Redesigning a minibinder against ATP synthase subunit delta

The starting design is an 83-residue helical minibinder that rests its second and third helices against ATP synthase subunit delta from a Spirochaetota bacterium.

Target sequence: MTTVAGNDVSRTYASALLEIAQQKNMLPAIEEEMVFLAGLVKEDRELMLYLNAPGISRDSKKDLIDKIFNGKLSDVMVNFIKVLIDNNRQSLIKEINQSLADEIDIINNRQRVKITTSAKLGADMLQKIKDTLTEKFKKVIILDEVIDQKIIGGVVIKVGDLIIDGSLAKDLKNIREKLLLSKIRSEMVYED

Starting binder sequence: SAQRFLEKMIERFRMVFPDDPEEFESLKEAAQGLAEKYDDNQAYLDLKILLRVFKRYLKANGGDEDVIELIDEMLEEIEEAEQ

Folding the sequences together gives this model.
């Protein structure tokens, strides 16, 4: 699969990190640390401005990384960040995280599914949806529930970049209707 | 100055972290290294980043809310000191 030029570089770094993480038997830790790092750089604008500043030496940037992540990230991850700084690729951290997550999902036979509703679903309903998707896709399902008041009734399910087709939507309608004879229907009714 | 703020920060954290000396020493070492800068504005920026990273780490790992609150107070004090 070809990519935008930055994505190709991001895949290269993600694959390298994955390989090292597997070699050292640190894949769960590295996955968790990369998510933490990506979240941090998304929300801390001053950190990213610092790392991208052309007037600050690479040694100073790496010293900051050592200090702020001491005892918080593994040596593998700290060294990885320093490699990014040395190659002026620190701005790609979010893309690298996405590429790494994608590769790990493939390895673990996982499918991430976004489920959008106008009101929070009960745990029993979420489990039934997860079970249905597991049977349909034959993968470990990771649900991401999003509440969007703009949706008027029903459920929107997104698998990867695609919105679920009519056959899966039909399966979920059947689940909902079987539950109309129970308390679950009252929890799915959208209220003003 | 940034050094004076650092001394206050260390004292306040010592009182909050009586039962977690490794985490306190890690923070102290990092903060001392960042506060050695000649430029107080740069030292304050680096200390704010350190504190925000530490706060995020604590939230991700179920850290003590009293420590998180102290971090927020210290971030406000740095903002005042930068003026």
């Amino acid at each position: 699969m070809t990519t935008v030029a930055g994505n190709d570089v991001s895949r290269t770094y993600a694959s390298a990190l994955l390989e090292i993480a597997q070699q050292k038997n640190m894949l769960p830790a590295i996955e968790e640390e990369m998510v933490f790092l990506a979240g941090l750089v998304k929300e801390d604008r001053e950190l990213m401005l610092y790392l991208n500043a052309p007037g600050i030496s690479r040694d100073s940037k790496k010293d900051l990384i050592d200090k702020i992540f001491n005892g918080k990230l593994s040596d593998v991850m700290v060294n990885f960040i320093k490699v990014l700084i040395d190659n002026n690729r620190q701005s790609l951290i979010k893309e690298i995280n996405q590429s790494l997550a994608d590769e790990i999902d493939i390895i673990n036979n996982r499918q991430r599914v976004k489920i959008t509703t106008s009101a929070k679903l009960g745990a029993d309903m979420l489990q039934k949806i997860k079970d249905t998707l597991t049977e349909k896709f034959k993968k470990v399902i990771i649900l991401d529930e999003v509440i969007d008041q703009k949706i008027i009734g029903g459920v929107v399910i997104k698998v990867g970049d695609l919105i679920i087709d009519g056959s899966l939507a039909k399966d979920l309608k059947n689940i909902r209707e079987k539950l109309l004879l129970s308390k679950i229907r009252s929890e799915m009714v959208y209220e003003d | 100055s940034a050094q004076r703020f650092l001394e206050k920060m260390i004292e306040r954290f010592r009182m909050v972290f009586p039962d977690d000396p490794e985490e306190f020493e890690s923070l102290k070492e990092a903060a001392q290294g960042l506060a050695e800068k000649y430029d107080d504005n740069q030292a304050y920026l680096d200390l704010k980043i350190l504190l925000r990273v530490f706060k995020r780490y604590l939230k991700a790992n179920g850290g003590d809310e009293d420590v998180i609150e102290l971090i927020d107070e210290m971030l406000e004090e740095i903002e005042e000191a930068e003026q």

Binder helix 3 lays I49, L50 and V53 across a hydrophobic patch formed by target L40, L47, I68 and F69. Alongside, binder K48, R52 and R56 form salt bridges with an acidic edge, target E43, D44 and E46. Helix 2 meets target K67 through binder A30 and L34. Every structure and binding effect described here is predicted by computation, not measured. All changes are made in the binder, on the best design so far, called the baseline.

1. What does G33S/A60F do to the starting design? Prediction: It is predicted to strengthen binding and becomes the baseline. On helix 3, A60 has no lasting contact, whereas F60 lies against target E32, V35 and F36. On helix 2, S33 rests on target K67, which glycine only grazes. Covering more hydrophobic surface with an aromatic ring plausibly helps, though either change could supply the gain.

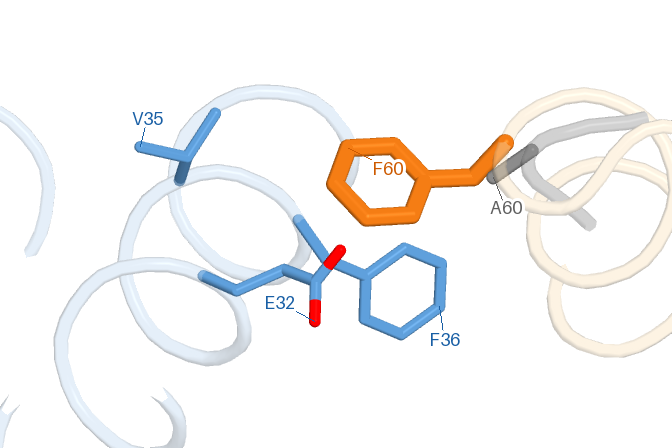
A60F, with the old side chain in gray, the new one in orange, and target E32, V35 and F36 in blue. Only one of the repeated predictions is pictured each time, with dashes for its possible hydrogen bonds; only those that persist from model to model count as bonds in the text.

2. How does A30S/Y57R compare with this baseline? Prediction: It scores far below. In the baseline, binder A30 touches target K67, and Y57 lies against target F36 and K72; the variant cannot be placed reliably. Trading a ring for a positive charge beside a lysine may be costly, but this design does not separate the changes.

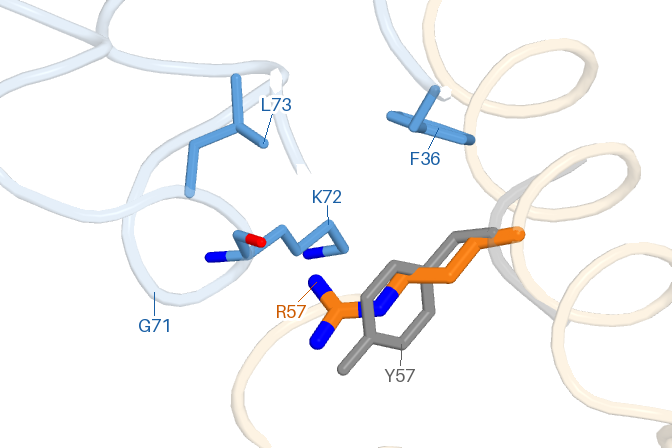
Y57R with target F36, G71, K72 and L73.

3. What follows from R52H alone? Prediction: Predicted affinity is much lower. R52, on helix 3, forms salt bridges with target D44 and E46, and with histidine no dependable binding arrangement emerges. Shorter and mostly neutral, histidine probably lacks the reach and charge that this acidic edge favors.

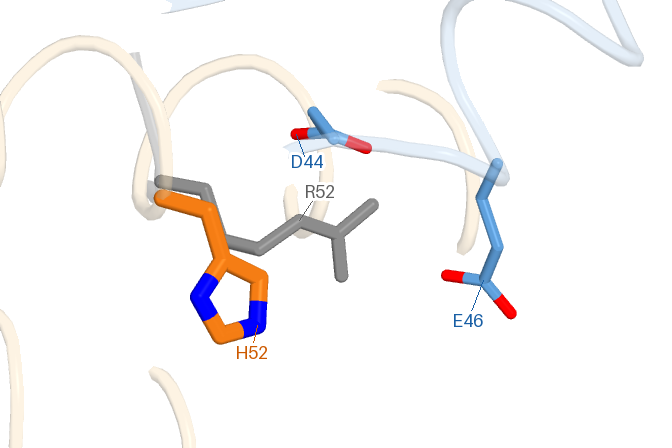
R52H, overlaid on the baseline pose, with target D44 and E46.

4. What is the effect of V53T, also on helix 3? Prediction: The predicted effect is positive, and T53 is kept. Threonine resembles valine in shape and touches the same target residues, L40, I68 and F69, while binder R52 loses its packing against target E46. These contacts do not explain the gain.

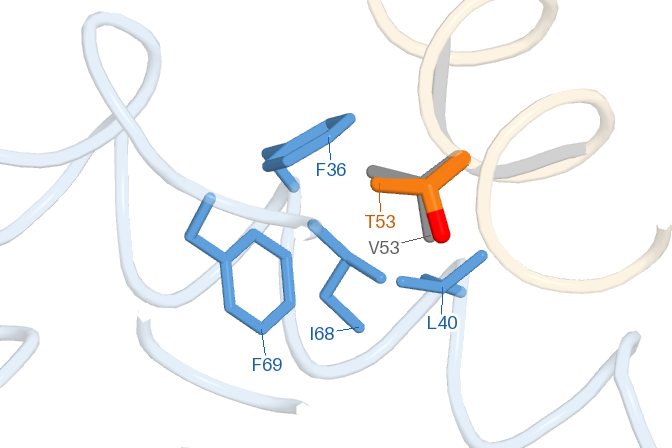
V53T with target F36, L40, I68 and F69.

5. How does S26D/Q42I fare? Prediction: It is predicted to weaken binding and is set aside. S26, on helix 2, hydrogen-bonds to target N70, whereas D26 merely skims the target loop from N70 to K72. On helix 3, I42 loses glutamine's faint contact with target Y50. The missing hydrogen bond may outweigh a new contact between binder I49 and target L64.

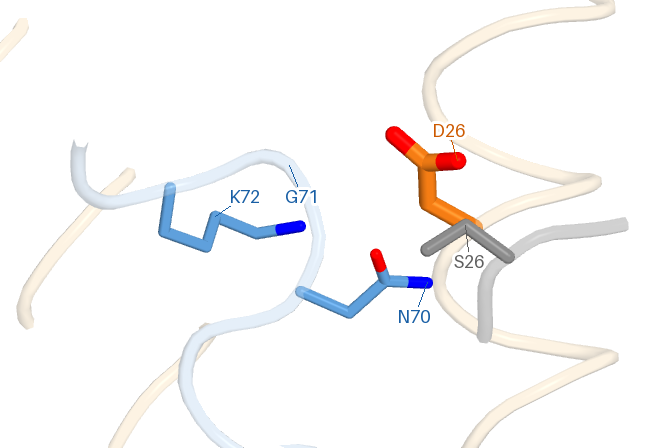
S26D with target N70, G71 and K72.

6. What happens with A30S/K37Q? Prediction: The predicted effect is strongly negative. Binder A30 sits against target K67, while K37, in a binder loop, has no persistent partner. The variant's placement is uncertain, and the old contacts offer no clear reason for so large a loss.

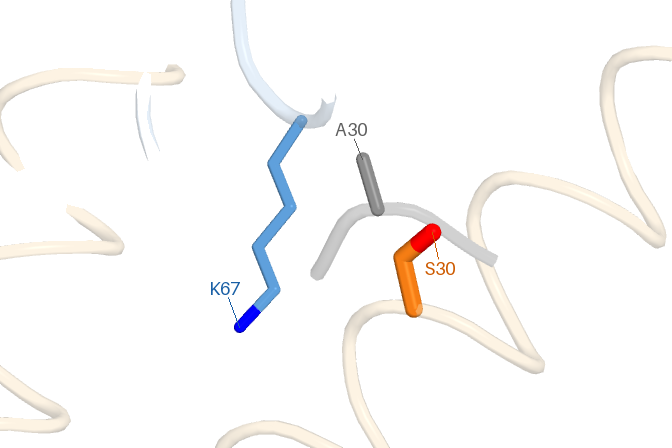
A30S beside target K67.

7. Where does E23Y stand against the baseline? Prediction: It scores far below. E23, on helix 2, only brushes target K72, yet tyrosine leaves no trustworthy model of the complex. Added bulk or lost charge attraction could be responsible, though such a faint contact is thin evidence.

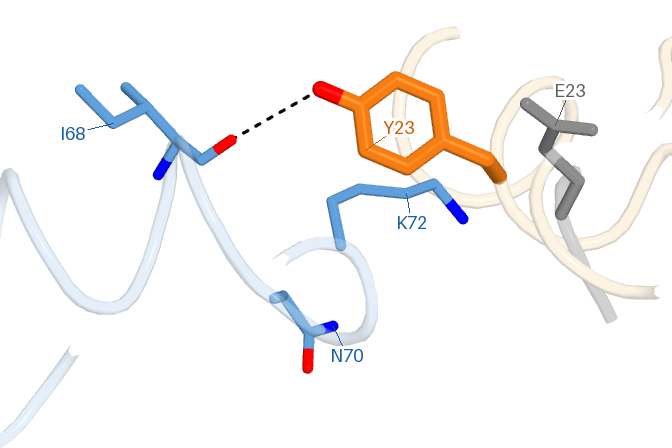
E23Y with target I68, N70 and K72.

8. What does A30S/R56H do? Prediction: It is predicted to improve binding, and both changes join the baseline. S30 stays against target K67 and adds hydrogen bonds to that residue's backbone and to target N70. H56 keeps arginine's packing against target F36, G39 and L40, replaces the salt bridge to target E43 with a hydrogen bond, and hydrogen-bonds to the target backbone at F36 and L40. Either change may carry the gain. Since S30 is accommodated here, its partners become the likelier culprits in designs 2 and 6.

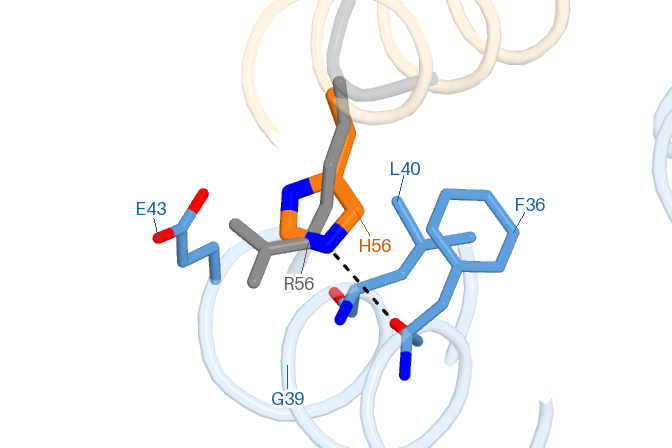
R56H with target F36, G39, L40 and E43.

9. How does helix 3 respond to L45M/L50S? Prediction: Predicted affinity is far lower. L45 lies against target E46 and L50 against target I68, and their replacements hardly reach those partners. Binder S26 and S30 also lose hydrogen bonds to the target backbone, and S30 its packing against target K67, although binder E23 gains a salt bridge to target K72. A small polar serine probably covers the hydrophobic patch poorly.

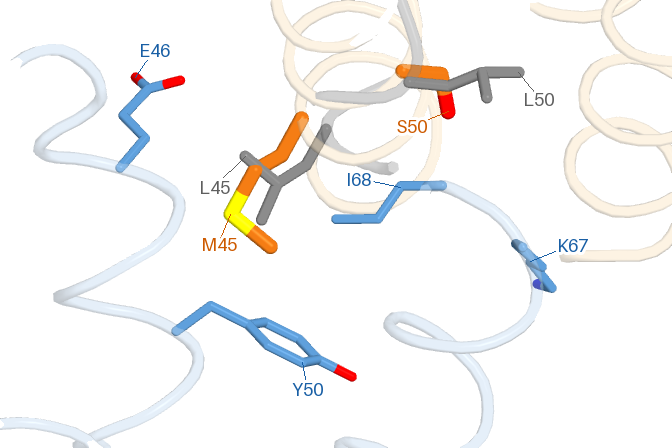
L45M/L50S with target E46, Y50, K67 and I68.

10. What about L50A by itself? Prediction: It is predicted to impair binding severely. Alanine makes only glancing contact with target I68, binder S30 loses its hydrogen bond to target N70, and binder S33 comes away from target K67. Together with design 9, this suggests that leucine's bulk both covers target I68 and helps seat helix 2.

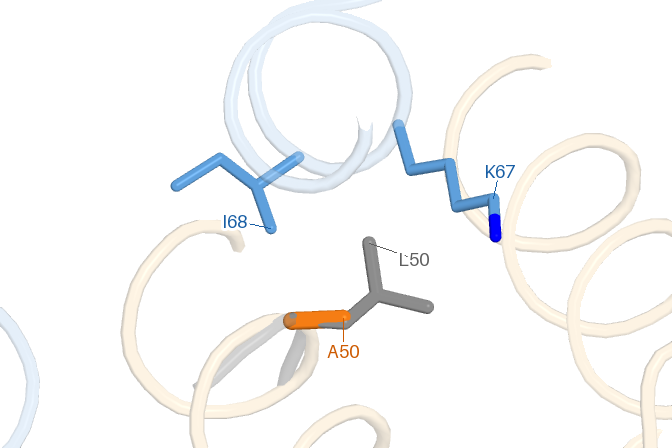
L50A with target K67 and I68.

11. What results from E23Q/F60M? Prediction: The design scores below the baseline. Q23 loses the light touch on target K72, and M60 retains target F36 but gives up E32 and V35. Elsewhere, binder K37 gains a salt bridge to target D63, while binder I49 leaves target L64. A flexible methionine may cover the target helix less well than a broad ring, though E23Q could share the blame.

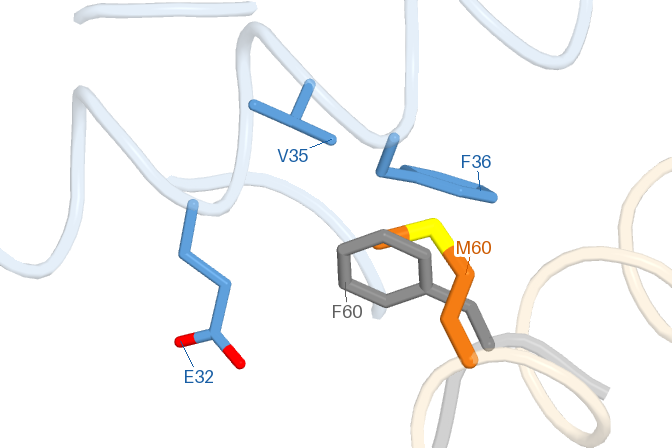
F60M with target E32, V35 and F36.

12. How does I49V/R52T compare? Prediction: It is predicted to weaken binding greatly. In the baseline, I49 nestles against target L47, L64 and I68, and R52 pairs with target D44 and E46. The variant has no reliable pose. As design 3 suggests, losing arginine could be enough, so valine's own effect remains unknown.

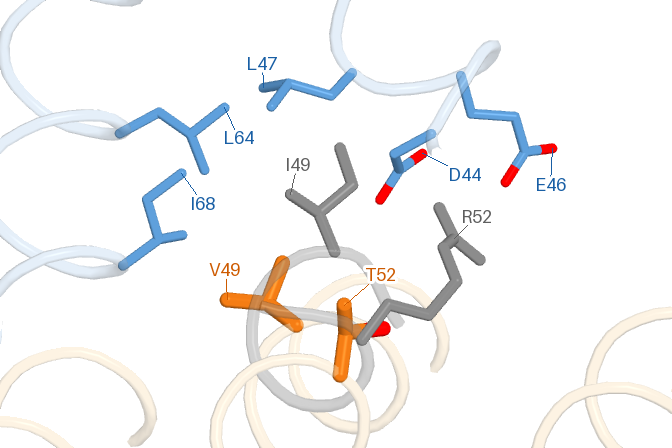
I49V/R52T, overlaid on the baseline pose, with target D44, E46, L47, L64 and I68.

13. What does S30G/S33E do on helix 2? Prediction: The predicted effect is large and negative. E33 stays against target K67 and adds a salt bridge to it, but G30 scarcely meets that lysine and loses serine's hydrogen bonds to its backbone and to target N70. Those losses, perhaps with glycine's tendency to loosen helices, seem to outweigh the new charge pair.

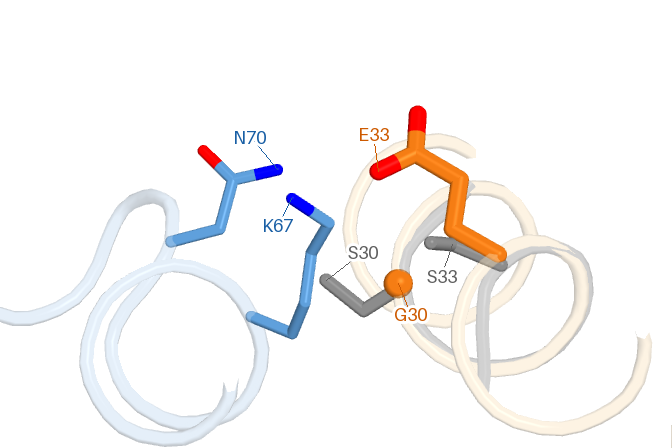
S30G/S33E with target K67 and N70.

14. What is the effect of E23D/I49L? Prediction: Predicted affinity is lower. D23, like glutamate, just grazes target K72. L49 keeps target L47 and L64 but exchanges I68 for E46 and Y50. Binder S26 trades its hydrogen bond to the backbone of target N70 for packing there and a hydrogen bond to target K72, and binder K37 pairs with target D63. Isoleucine's branching may fit the patch better, though the changes are not tested apart.

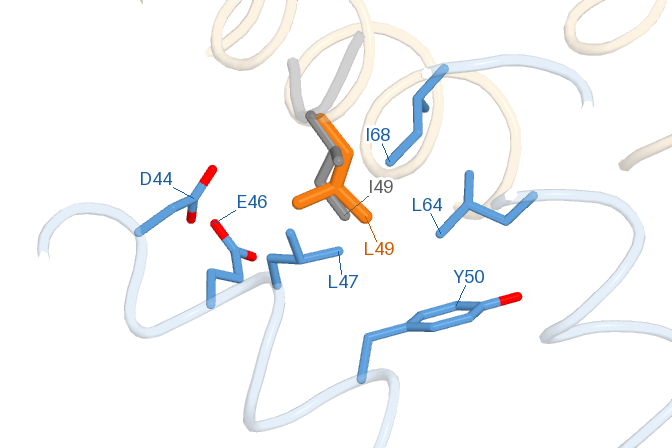
I49L with target D44, E46, L47, Y50, L64 and I68.

15. How does L34E/T53R fare? Prediction: It scores far below the baseline. Binder L34 rests on target K67, and T53 sits among target L40, I68 and F69; with both replaced, no convincing complex emerges. A site that accepts valine and threonine probably has little room for a long, charged arginine, and glutamate may also sacrifice leucine's packing.

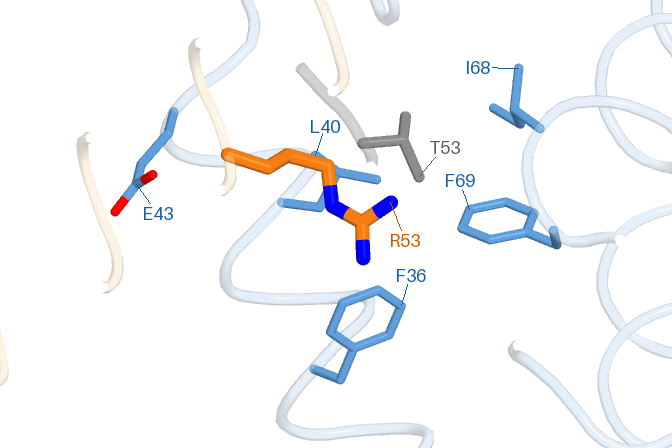
T53R, overlaid on the baseline pose, with target F36, L40, E43, I68 and F69.

16. What follows from L34V/Q42S? Prediction: The pair is predicted to impair binding. V34 still touches target K67, and binder S33 gains a hydrogen bond to it, while S42 loses the marginal contact with target Y50. The contacts explain little here; valine's weaker preference for helices is one possible cause.

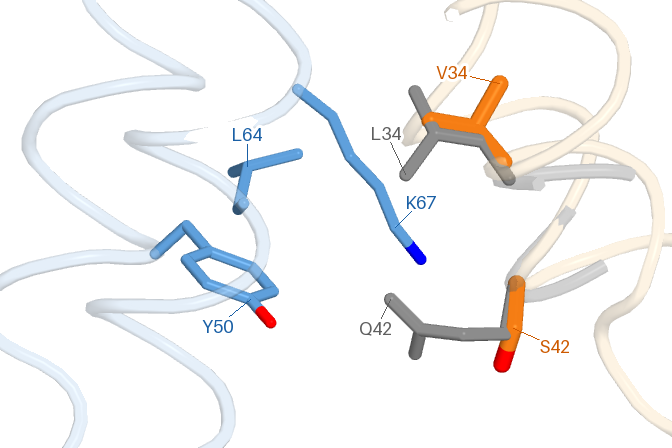
L34V/Q42S with target Y50, L64 and K67.

17. What happens with S30E/L45H? Prediction: Predicted affinity is much lower, so design 8 remains the baseline. There, S30 hydrogen-bonds to target N70 and the K67 backbone, and L45 leans on target E46. The variant cannot be positioned with confidence. Glutamate may be too large for a spot that holds alanine or serine, but L45H could also contribute.

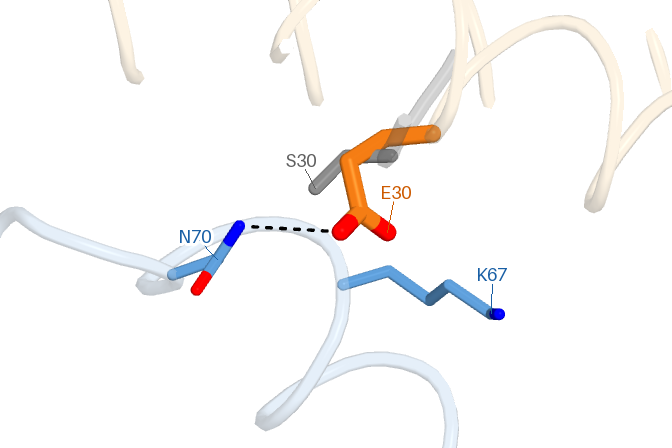
S30E with target K67 and N70.

18. How does S26N/A81I compare? Prediction: It scores above the baseline, and both changes are kept. S26 hydrogen-bonds to target N70, including its backbone; N26 has a backbone hydrogen bond with that residue and also packs against it. Binder R52 regains its packing against target E46. Position 81, on helix 4, has no steady contact before or after. A closer fit at the target loop is plausible, but an indirect effect of I81 cannot be excluded.

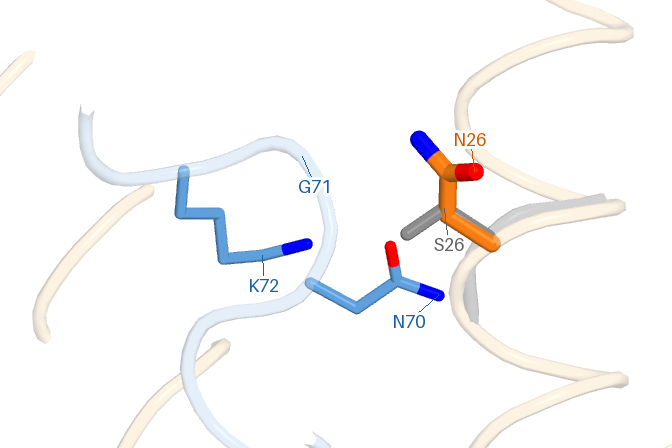
S26N with target N70, G71 and K72.

Design 18 is the best overall. It carries S26N/A30S/G33S/V53T/R56H/A60F/A81I, has a confidently modelled interface, and scores far above the starting design.

Final binder sequence: SAQRFLEKMIERFRMVFPDDPEEFENLKESAQSLAEKYDDNQAYLDLKILLRTFKHYLKFNGGDEDVIELIDEMLEEIEEIEQ

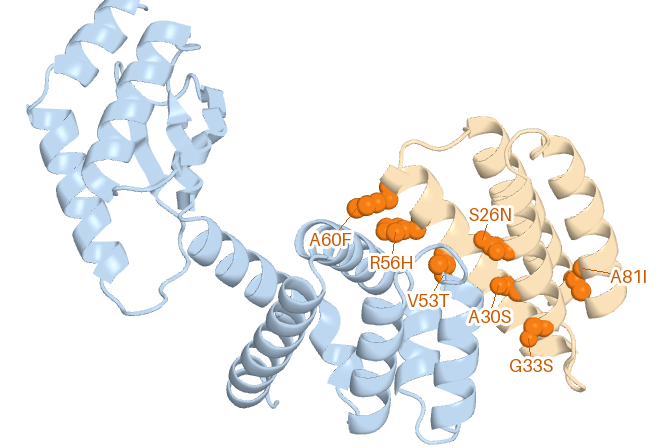
The final complex, with the target in pale blue, the binder in pale orange, and side chains that differ from the start as orange spheres.

For this target, the predictions favor a binder whose helix 3 covers the hydrophobic patch with isoleucine at 49, a full-sized leucine at 50 and a compact side chain at 53, where threonine scores above valine. Binder R52, supported by K48, supplies positive charge for the acidic edge. Around target F36, the favored designs carry the rings of binder H56, Y57 and F60. On helix 2, they carry N26, S30 and S33, small polar residues facing target K67 and N70, with L34 alongside. The evidence is most direct at binder positions 50, 52 and 53, which are each changed alone.

The predictions argue against shrinking binder L50, removing the charge of R52 or putting tyrosine at 23. Paired changes also caution against arginine at 53 or 57, glycine or glutamate at 30, and replacing L34 or L45. Close packing and hydrogen bonds around target K67, I68 and N70 appear more valuable than extra salt bridges, since every design that gains such a bridge still scores below its baseline.